# Mutating a minibinder against a quercetin dioxygenase-like cupin

The target is a quercetin dioxygenase-like cupin family protein from the Bacteroidota/Chlorobiota group.

Target sequence: MEQIINEIFEKGNQITNGYFTGNAFLNLLQEKDENNDFALGNVTFESGARTNWHTHPRGQVLIITDGTGIYQERGQVAQLIKKGDIINIPEDVEHWHGASAVSGMIHIAITNYKDEENVTWLQAVSEEEYAIANKQIQR

Starting binder sequence: RTEREERRARFSPKAKAFVEFLRNMRGSYAAHEGELQRQLRELSGAERRGIIVEVEEEGLPHADEVRFLIRQFFVA

Structure prediction before any mutation:
Amino acid sequence: MEQIINEIFEKGNQITNGYFTGNAFLNLLQEKDENNDFALGNVTFESGARTNWHTHPRGQVLIITDGTGIYQERGQVAQLIKKGDIINIPEDVEHWHGASAVSGMIHIAITNYKDEENVTWLQAVSEEEYAIANKQIQR
Amino acid sequence: RTEREERRARFSPKAKAFVEFLRNMRGSYAAHEGELQRQLRELSGAERRGIIVEVEEEGLPHADEVRFLIRQFFVA
Repeated sequence: MEQIINEIFEKGNQITNGYFTGNAFLNLLQEKDENNDFALGNVTFESGARTNWHTHPRGQVLIITDGTGIYQERGQVAQLIKKGDIINIPEDVEHWHGASAVSGMIHIAITNYKDEENVTWLQAVSEEEYAIANKQIQR
Repeated sequence: RTEREERRARFSPKAKAFVEFLRNMRGSYAAHEGELQRQLRELSGAERRGIIVEVEEEGLPHADEVRFLIRQFFVA
């Protein structure tokens, strides 16, 4: 069973921007304004769903609120991420994250801006890369 | 208004085309969503944010849907 059981926020609308594989949903909680130089969103991933590889010019913090997921930096072994984990992603580090193959995952993302940019999207995480990552977190 | 003119002057040809596409759009939002996404992927983050302002100030069609479409580009 990969269904999400304990939502803190409504799931929101499906992400359709082409930088996610599988079904993911966004509830934008706080957007950039004069006091908040970041975007704050709740992102719900169904099992199998994940971001493309990407970077953040001023970093990002993920707060995992339910389910089990995967976080991986380019060139590193994939990490299991789960409810209660805080992931501090440094600026300009190539990475991806998403749900594991066996469970959905929900996280809050705090993504800081550098001027008017907060992300650079790269290639999709292939089925092969995703399969390897799922084996790596099974320990 | 003068700020509006300055904002529009800074838009690239692609950003101007996007706004013009929105202004002249006919039919349902759903029928056009794919083309809107295709155009948005070619714009910078700064241009995407400027278009959100344009949509709000000009009262362009489907403002709520277009705002969400653009905002999802800033979430990872």

Every structure and outcome described here is a model's prediction, not an experimental measurement.

## 1. A46L, F68K, L69Q, V75E

The predicted verdict on this variant is impaired binding relative to the starting binder, our initial reference. In that reference, binder F68 and V75 both lie against target L26, so charged replacements plausibly spoil a hydrophobic contact. The variant cannot be placed reliably on the target, however, and any of its mutations could contribute.

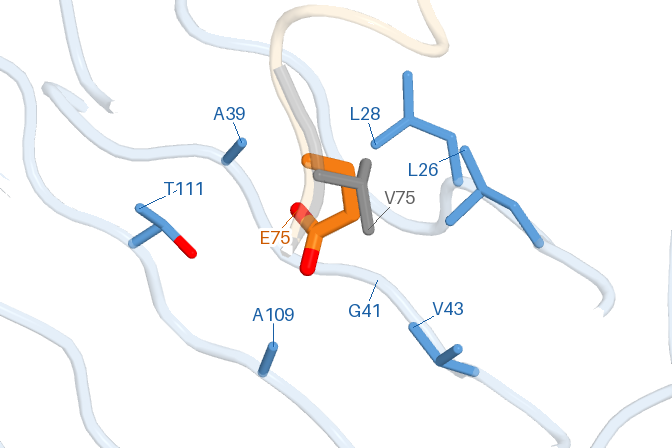
V75E near target L26, L28 and A39, with the old side chain gray, the new one orange and target residues blue. Here and below, any dashes link polar atoms that lie close in one sampled model; only those that persist from model to model count as bonds in the text.

## 2. R41P

Modeled here is R41P, which appears to leave binding about the same. Binder R41, in helix 3, hydrogen-bonds to the backbone of target N17 and rests against Y19. Proline only grazes Y19, and binder Q72 loses some contact with target T16. Arginine's contacts may bring little net benefit, but the reference keeps it.

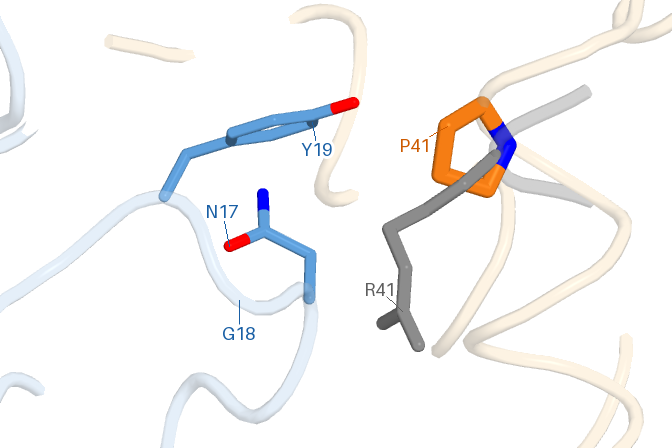
R41P beside target N17, G18 and Y19.

## 3. F73Y

In silico, the F73Y variant's affinity is on par with the reference. Either ring sits against target N17 and Y19, while the residue's backbone hydrogen-bonds to target W121. The added hydroxyl finds no new partner, and F73 stays.

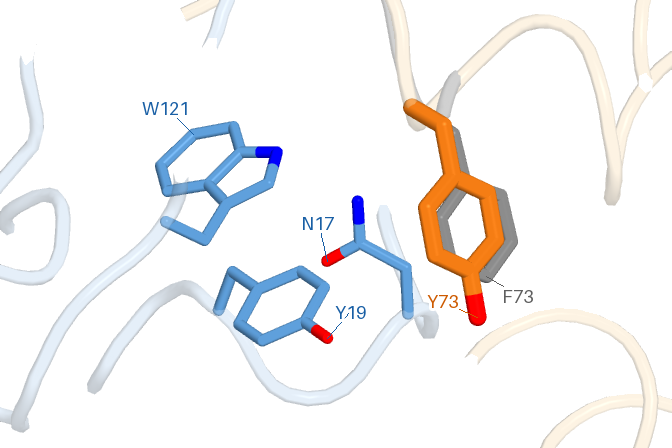
F73Y beside target N17, Y19 and W121.

## 4. G45Y, R49N, Q72Y, F74Q

For this variant, the computed verdict is severely impaired binding. No dependable bound structure emerges, so we can only consider what is replaced: binder R49's salt bridge to target E116, Q72's side-chain hydrogen bonds around target T16 and N17, and F74's ring against target Y113 and N118. Their costs cannot be separated.

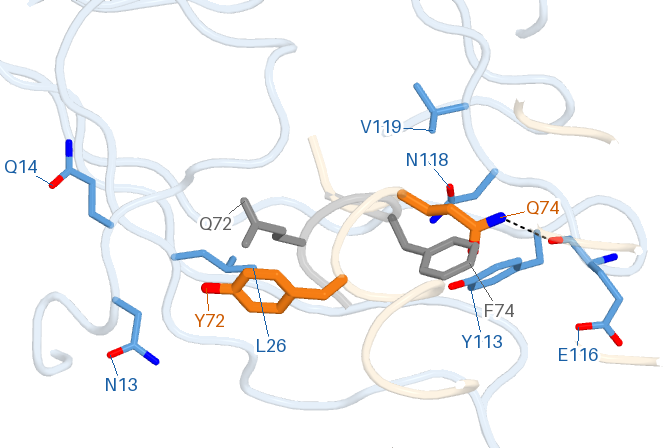
Q72Y and F74Q with target Q14, L26, Y113 and N118.

## 5. L69S, Q72H, V75L, A76L

When modeled together, these mutations appear to weaken binding greatly. The binder's placement becomes uncertain. Histidine may be unable to reproduce Q72's hydrogen bonds, and leucine may crowd the spot where binder A76 meets target H54 and W121. The starting binder remains the reference.

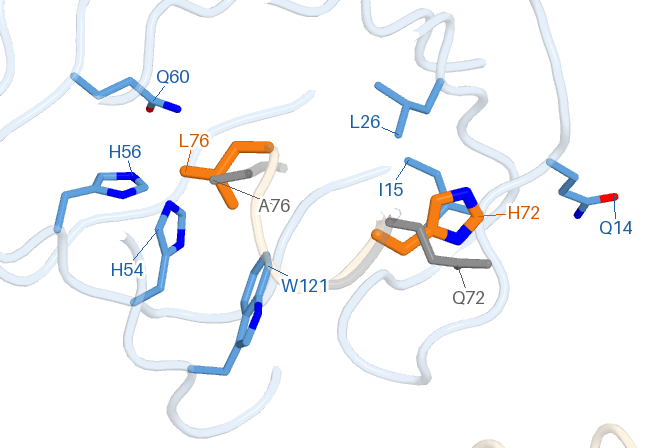
A76L and Q72H with target I15, H54, H56 and W121.

## 6. R49L, A76S

Predicted affinity rises sharply with R49L and A76S. At the binder's C-terminus, serine keeps alanine's contacts and hydrogen-bonds to target H54, H56 and Q60, while its backbone bonds to H97 and H107. A small hydroxyl seems suited to this polar pocket. In helix 4, binder L49 still touches target E116 but gives up the salt bridge. Either mutation could drive the gain, and both enter the reference.

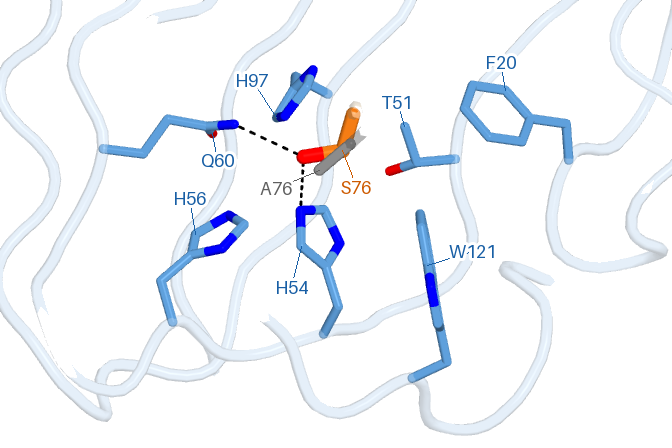
A76S among target H54, H56, Q60, H97 and W121.

## 7. Q72F

The prediction for Q72F is a much poorer binder. Glutamine at this helix 5 position lies against target I15 and N17 and hydrogen-bonds to T16 and N17, including their backbone. Phenylalanine is bulkier and has no side-chain donor or acceptor. Although the variant lacks a trustworthy pose, this lone mutation suggests that the amide anchors the interface.

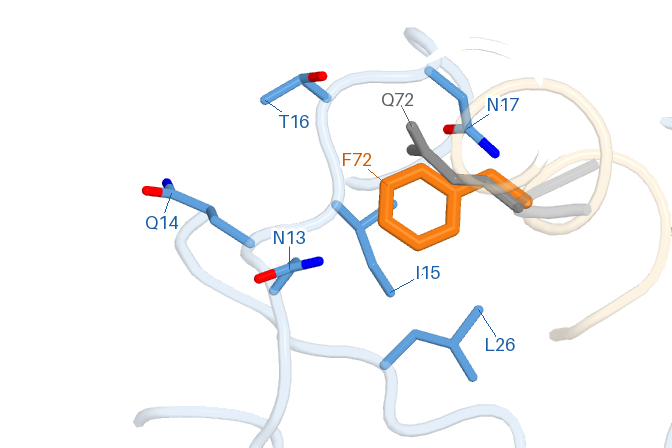
Q72F beside target I15, T16 and N17.

## 8. V75Y

In the model, V75Y appears to enhance binding. Valine in the binder's tail reaches only target L26, whereas tyrosine extends across L26, L28, A39, L40 and G41. Covering more of these largely nonpolar strand residues probably outweighs the contacts binder Q37 loses at target T16 and N17. Y75 is carried forward.

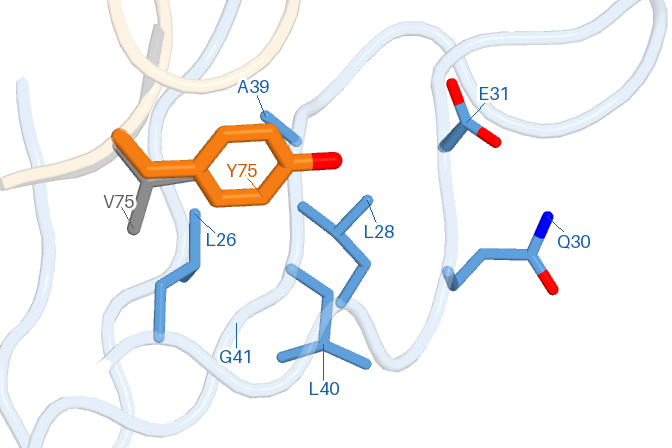
V75Y with target L26, L28, A39, L40 and G41.

## 9. E33K, L49G, F73Y, F74A

Computed affinity for this variant falls far below the reference. Binder K33 lacks glutamate's hydrogen bond to target T16, and G49 loses hold of target K32 and E116. Binder A74 keeps its backbone bond but has no ring to lay against target Y113 and N118. A new salt bridge from binder R67 to target E31 does not compensate. Since F73Y alone makes little difference, the other mutations are likelier causes.

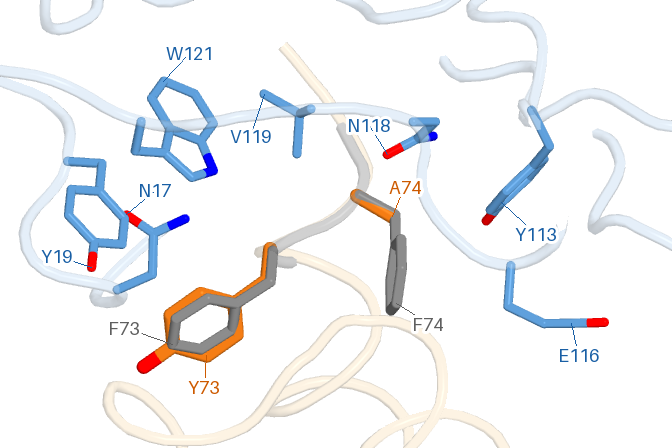
F74A and F73Y with target Y19, Y113, N118 and W121.

## 10. R41Q

The modeled verdict on R41Q is an improved binder. Glutamine makes the same contacts with target N17 and Y19 as arginine. The gains lie nearby, where binder E33 settles against target T16, and binder Q37 against target N17 and G18. A shorter, neutral side chain may let helix 3 sit more snugly. Q41 joins the reference.

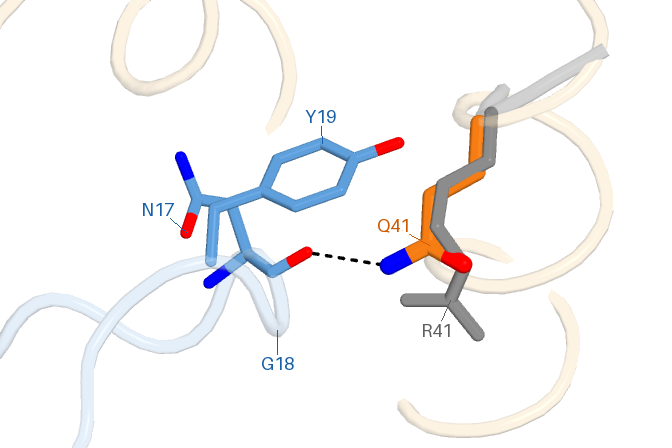
R41Q beside target N17, G18 and Y19.

## 11. Q72R, S76Y

This model combines Q72R and S76Y, which appear to impair binding severely. No bound arrangement is convincing. Arginine probably cannot match glutamine's hydrogen-bond geometry at target T16 and N17, and tyrosine may be too large for the histidine-lined pocket, but neither effect is isolated.

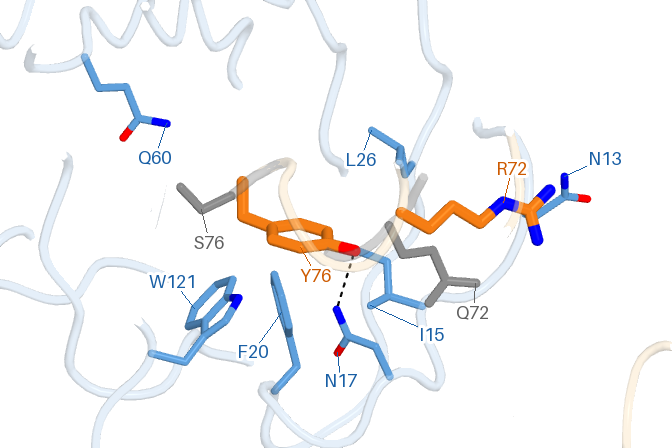
S76Y and Q72R with target I15, N17, Q60 and W121.

## 12. Q41R, L49R, F68N, Y75F

In silico, this variant's affinity declines. Binder F75 retains tyrosine's contacts, suggesting that the ring supplies them, but N68 loses phenylalanine's hold on target N13, L26 and L28. Q41R reverses a favorable mutation, and restoring binder R49's salt bridge to target E116 does not rescue the combination.

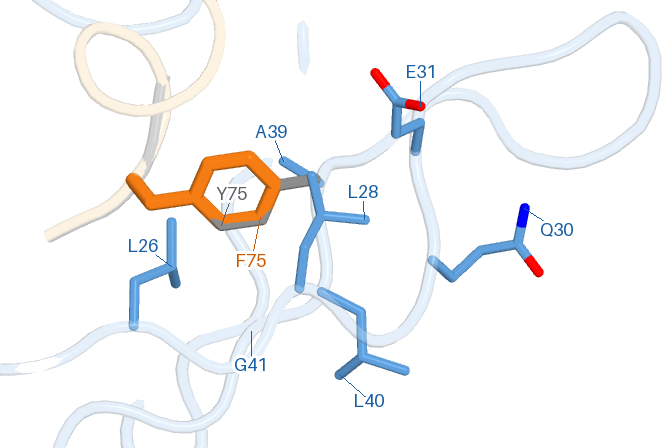
Y75F with target L26, L28, A39, L40 and G41.

## 13. Q41Y

For Q41Y, the predicted verdict is weaker binding. Tyrosine preserves the contacts with target N17 and Y19, yet binder E33, Q37 and L69 lose their close fit against target T16, G18 and N17, respectively. The bulky ring may disturb how its neighbors sit, and Q41 stays.

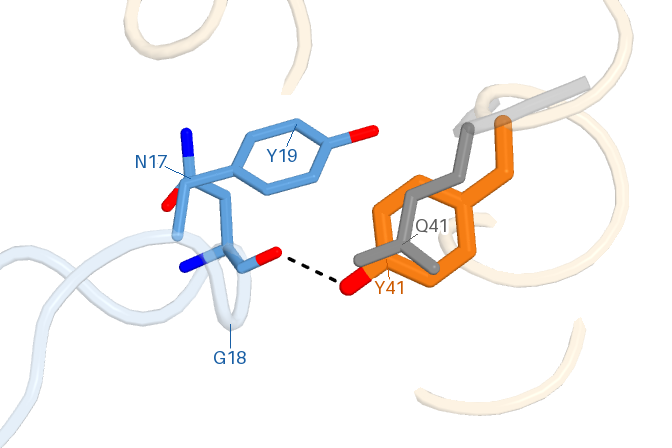
Q41Y beside target N17, G18 and Y19.

## 14. E33D, G45L, F73P, F74W

Modeled as a set, these mutations appear to reduce binding greatly. The complex is too uncertain to inspect. Proline is one suspect, because it removes the binder ring that meets target N17 and Y19, and its lack of a backbone NH can disrupt a helix. The other mutations may add to the damage.

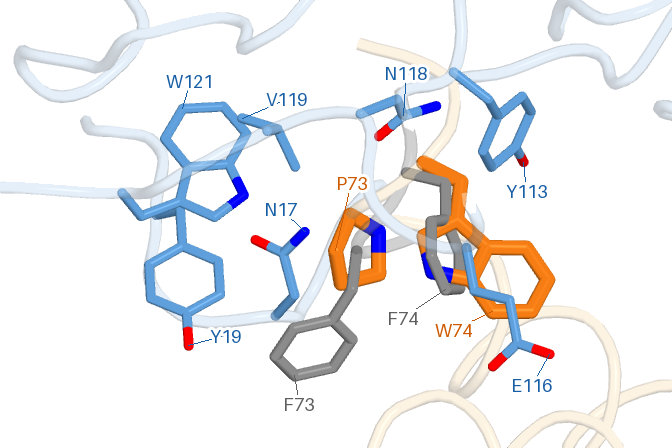
F74W and F73P with target Y19, Y113, N118 and W121.

## 15. E33Q, Q41N, G45Y, F73S

The computed affinity of this variant drops steeply. Binder S73 keeps only the backbone bond to target W121, and the shorter N41 merely brushes target N17 and Y19. Binder Y45 gains contact with target Y113, E116 and E117, but apparently too little to offset the looser grip on the N17 loop.

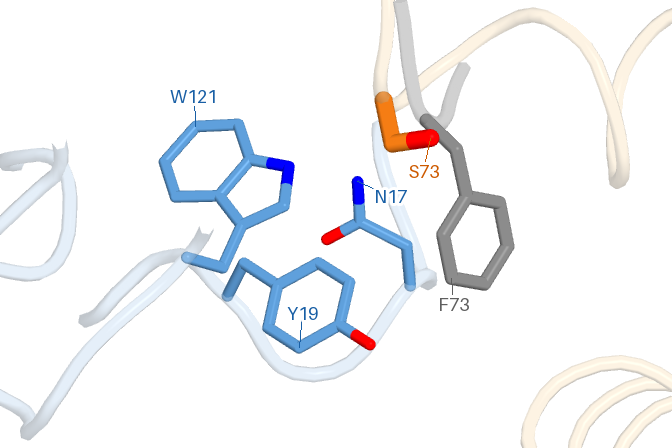
F73S beside target N17, Y19 and W121.

## 16. Q37V, E47D, R71K, S76A

The verdict for this combination is improved predicted binding. Binder V37 touches target N17 but loses the bond to T16's backbone, K71 preserves the salt bridge to target E31, and D47 makes no lasting contact. Binder A76 gives up serine's side-chain hydrogen bonds while staying against target H54 and W121, its backbone bonded to H107. These contacts do not explain the gain. All four mutations pass into the reference.

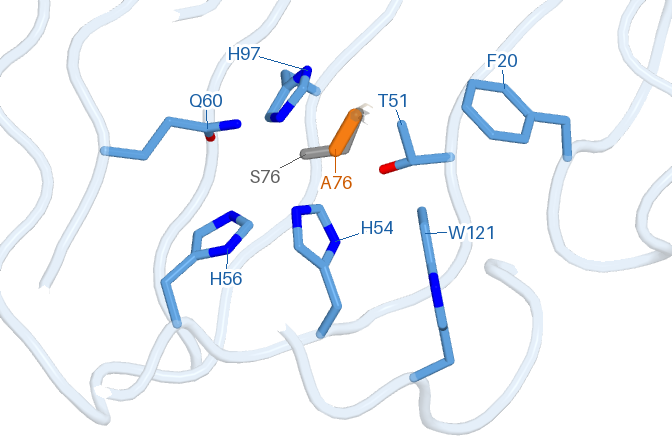
S76A among target H54, H56, Q60, H97 and W121.

## 17. Q41Y

Modeled on the updated reference, Q41Y appears to impair binding again. Contacts with target N17 and Y19 persist, and this time none is lost elsewhere. The neighboring losses in variant 13 therefore cannot be the whole explanation for the preference for glutamine.

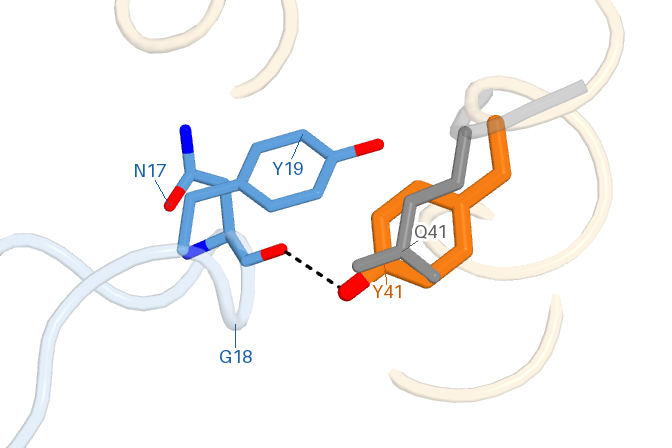
Q41Y with target N17, G18 and Y19.

## 18. Q72G, Y75V

With Q72G and Y75V, predicted affinity falls below the reference. Glycine retains only a backbone hydrogen bond to target N17, valine reaches only target L26, and binder F68 loses contact with target L28. Both truncations probably cost something, in keeping with variants 7 and 8.

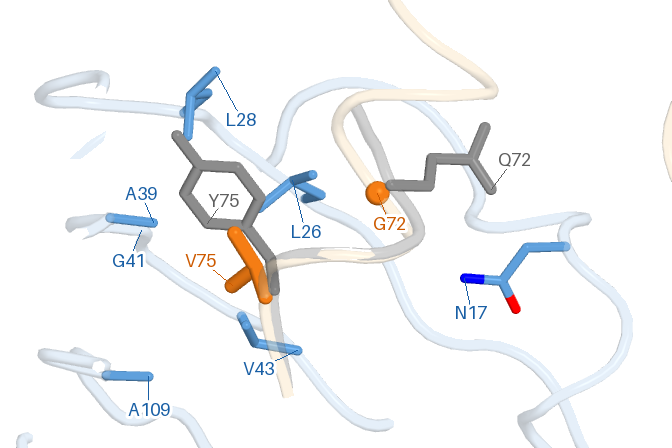
Y75V and Q72G with target N17, L26, L28 and A39.

## 19. V37F, F68I, F73L, F74T

The computed verdict here is a far weaker binder. Without a credible pose, the cause is open. Helix 5 loses the rings that meet target L26, Y19 and Y113, which probably removes much buried surface, while binder F37 may crowd target N17. The reference is unchanged.

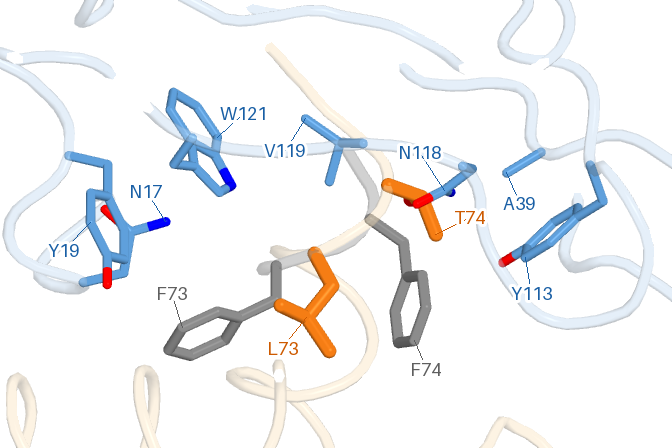
F74T and F73L with target Y19, Y113, N118 and W121.

## The final design and what this target wants

The best design is variant 16, predicted to bind far better than the start. It carries Q37V, R41Q, E47D, R49L, R71K and V75Y, with position 76 back at alanine.

Final sequence: RTEREERRARFSPKAKAFVEFLRNMRGSYAAHEGELVRQLQELSGADRLGIIVEVEEEGLPHADEVRFLIKQFFYA

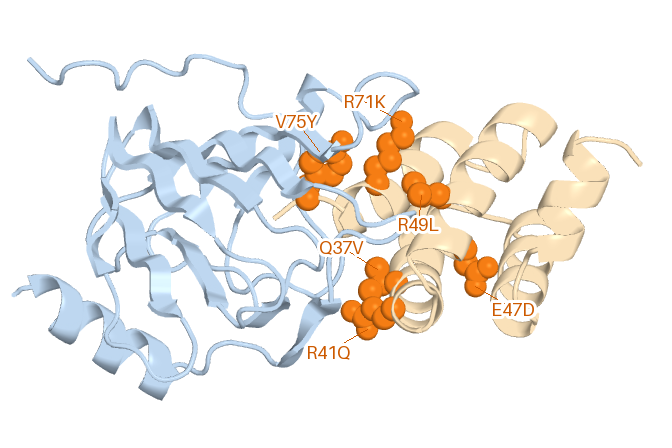
The final complex, with the target pale blue, the binder pale orange and side chains that differ from the start as orange spheres.

The predictions favor an interface centered on the binder's helix 5 and tail, supported by helices 3 and 4. Single mutations give the firmest guidance: glutamine at 72 to hydrogen-bond with target T16 and N17, tyrosine at 75 to cover the strands around target L26 and L28, and glutamine at 41 beside target N17 and Y19. Position 73 accepts phenylalanine or tyrosine.

Combined mutations point more tentatively to phenylalanine at binder positions 68 and 74, leucine at 49, and a small alanine or serine at 76 in the target's histidine pocket. Either lysine or arginine at 71 can pair with target E31.

The predictions argue against an aromatic ring at binder position 72 or 41. With less certainty, they also disfavor bulk at 76, charge at 68 or 75, and stripping the rings from 68, 73 and 74.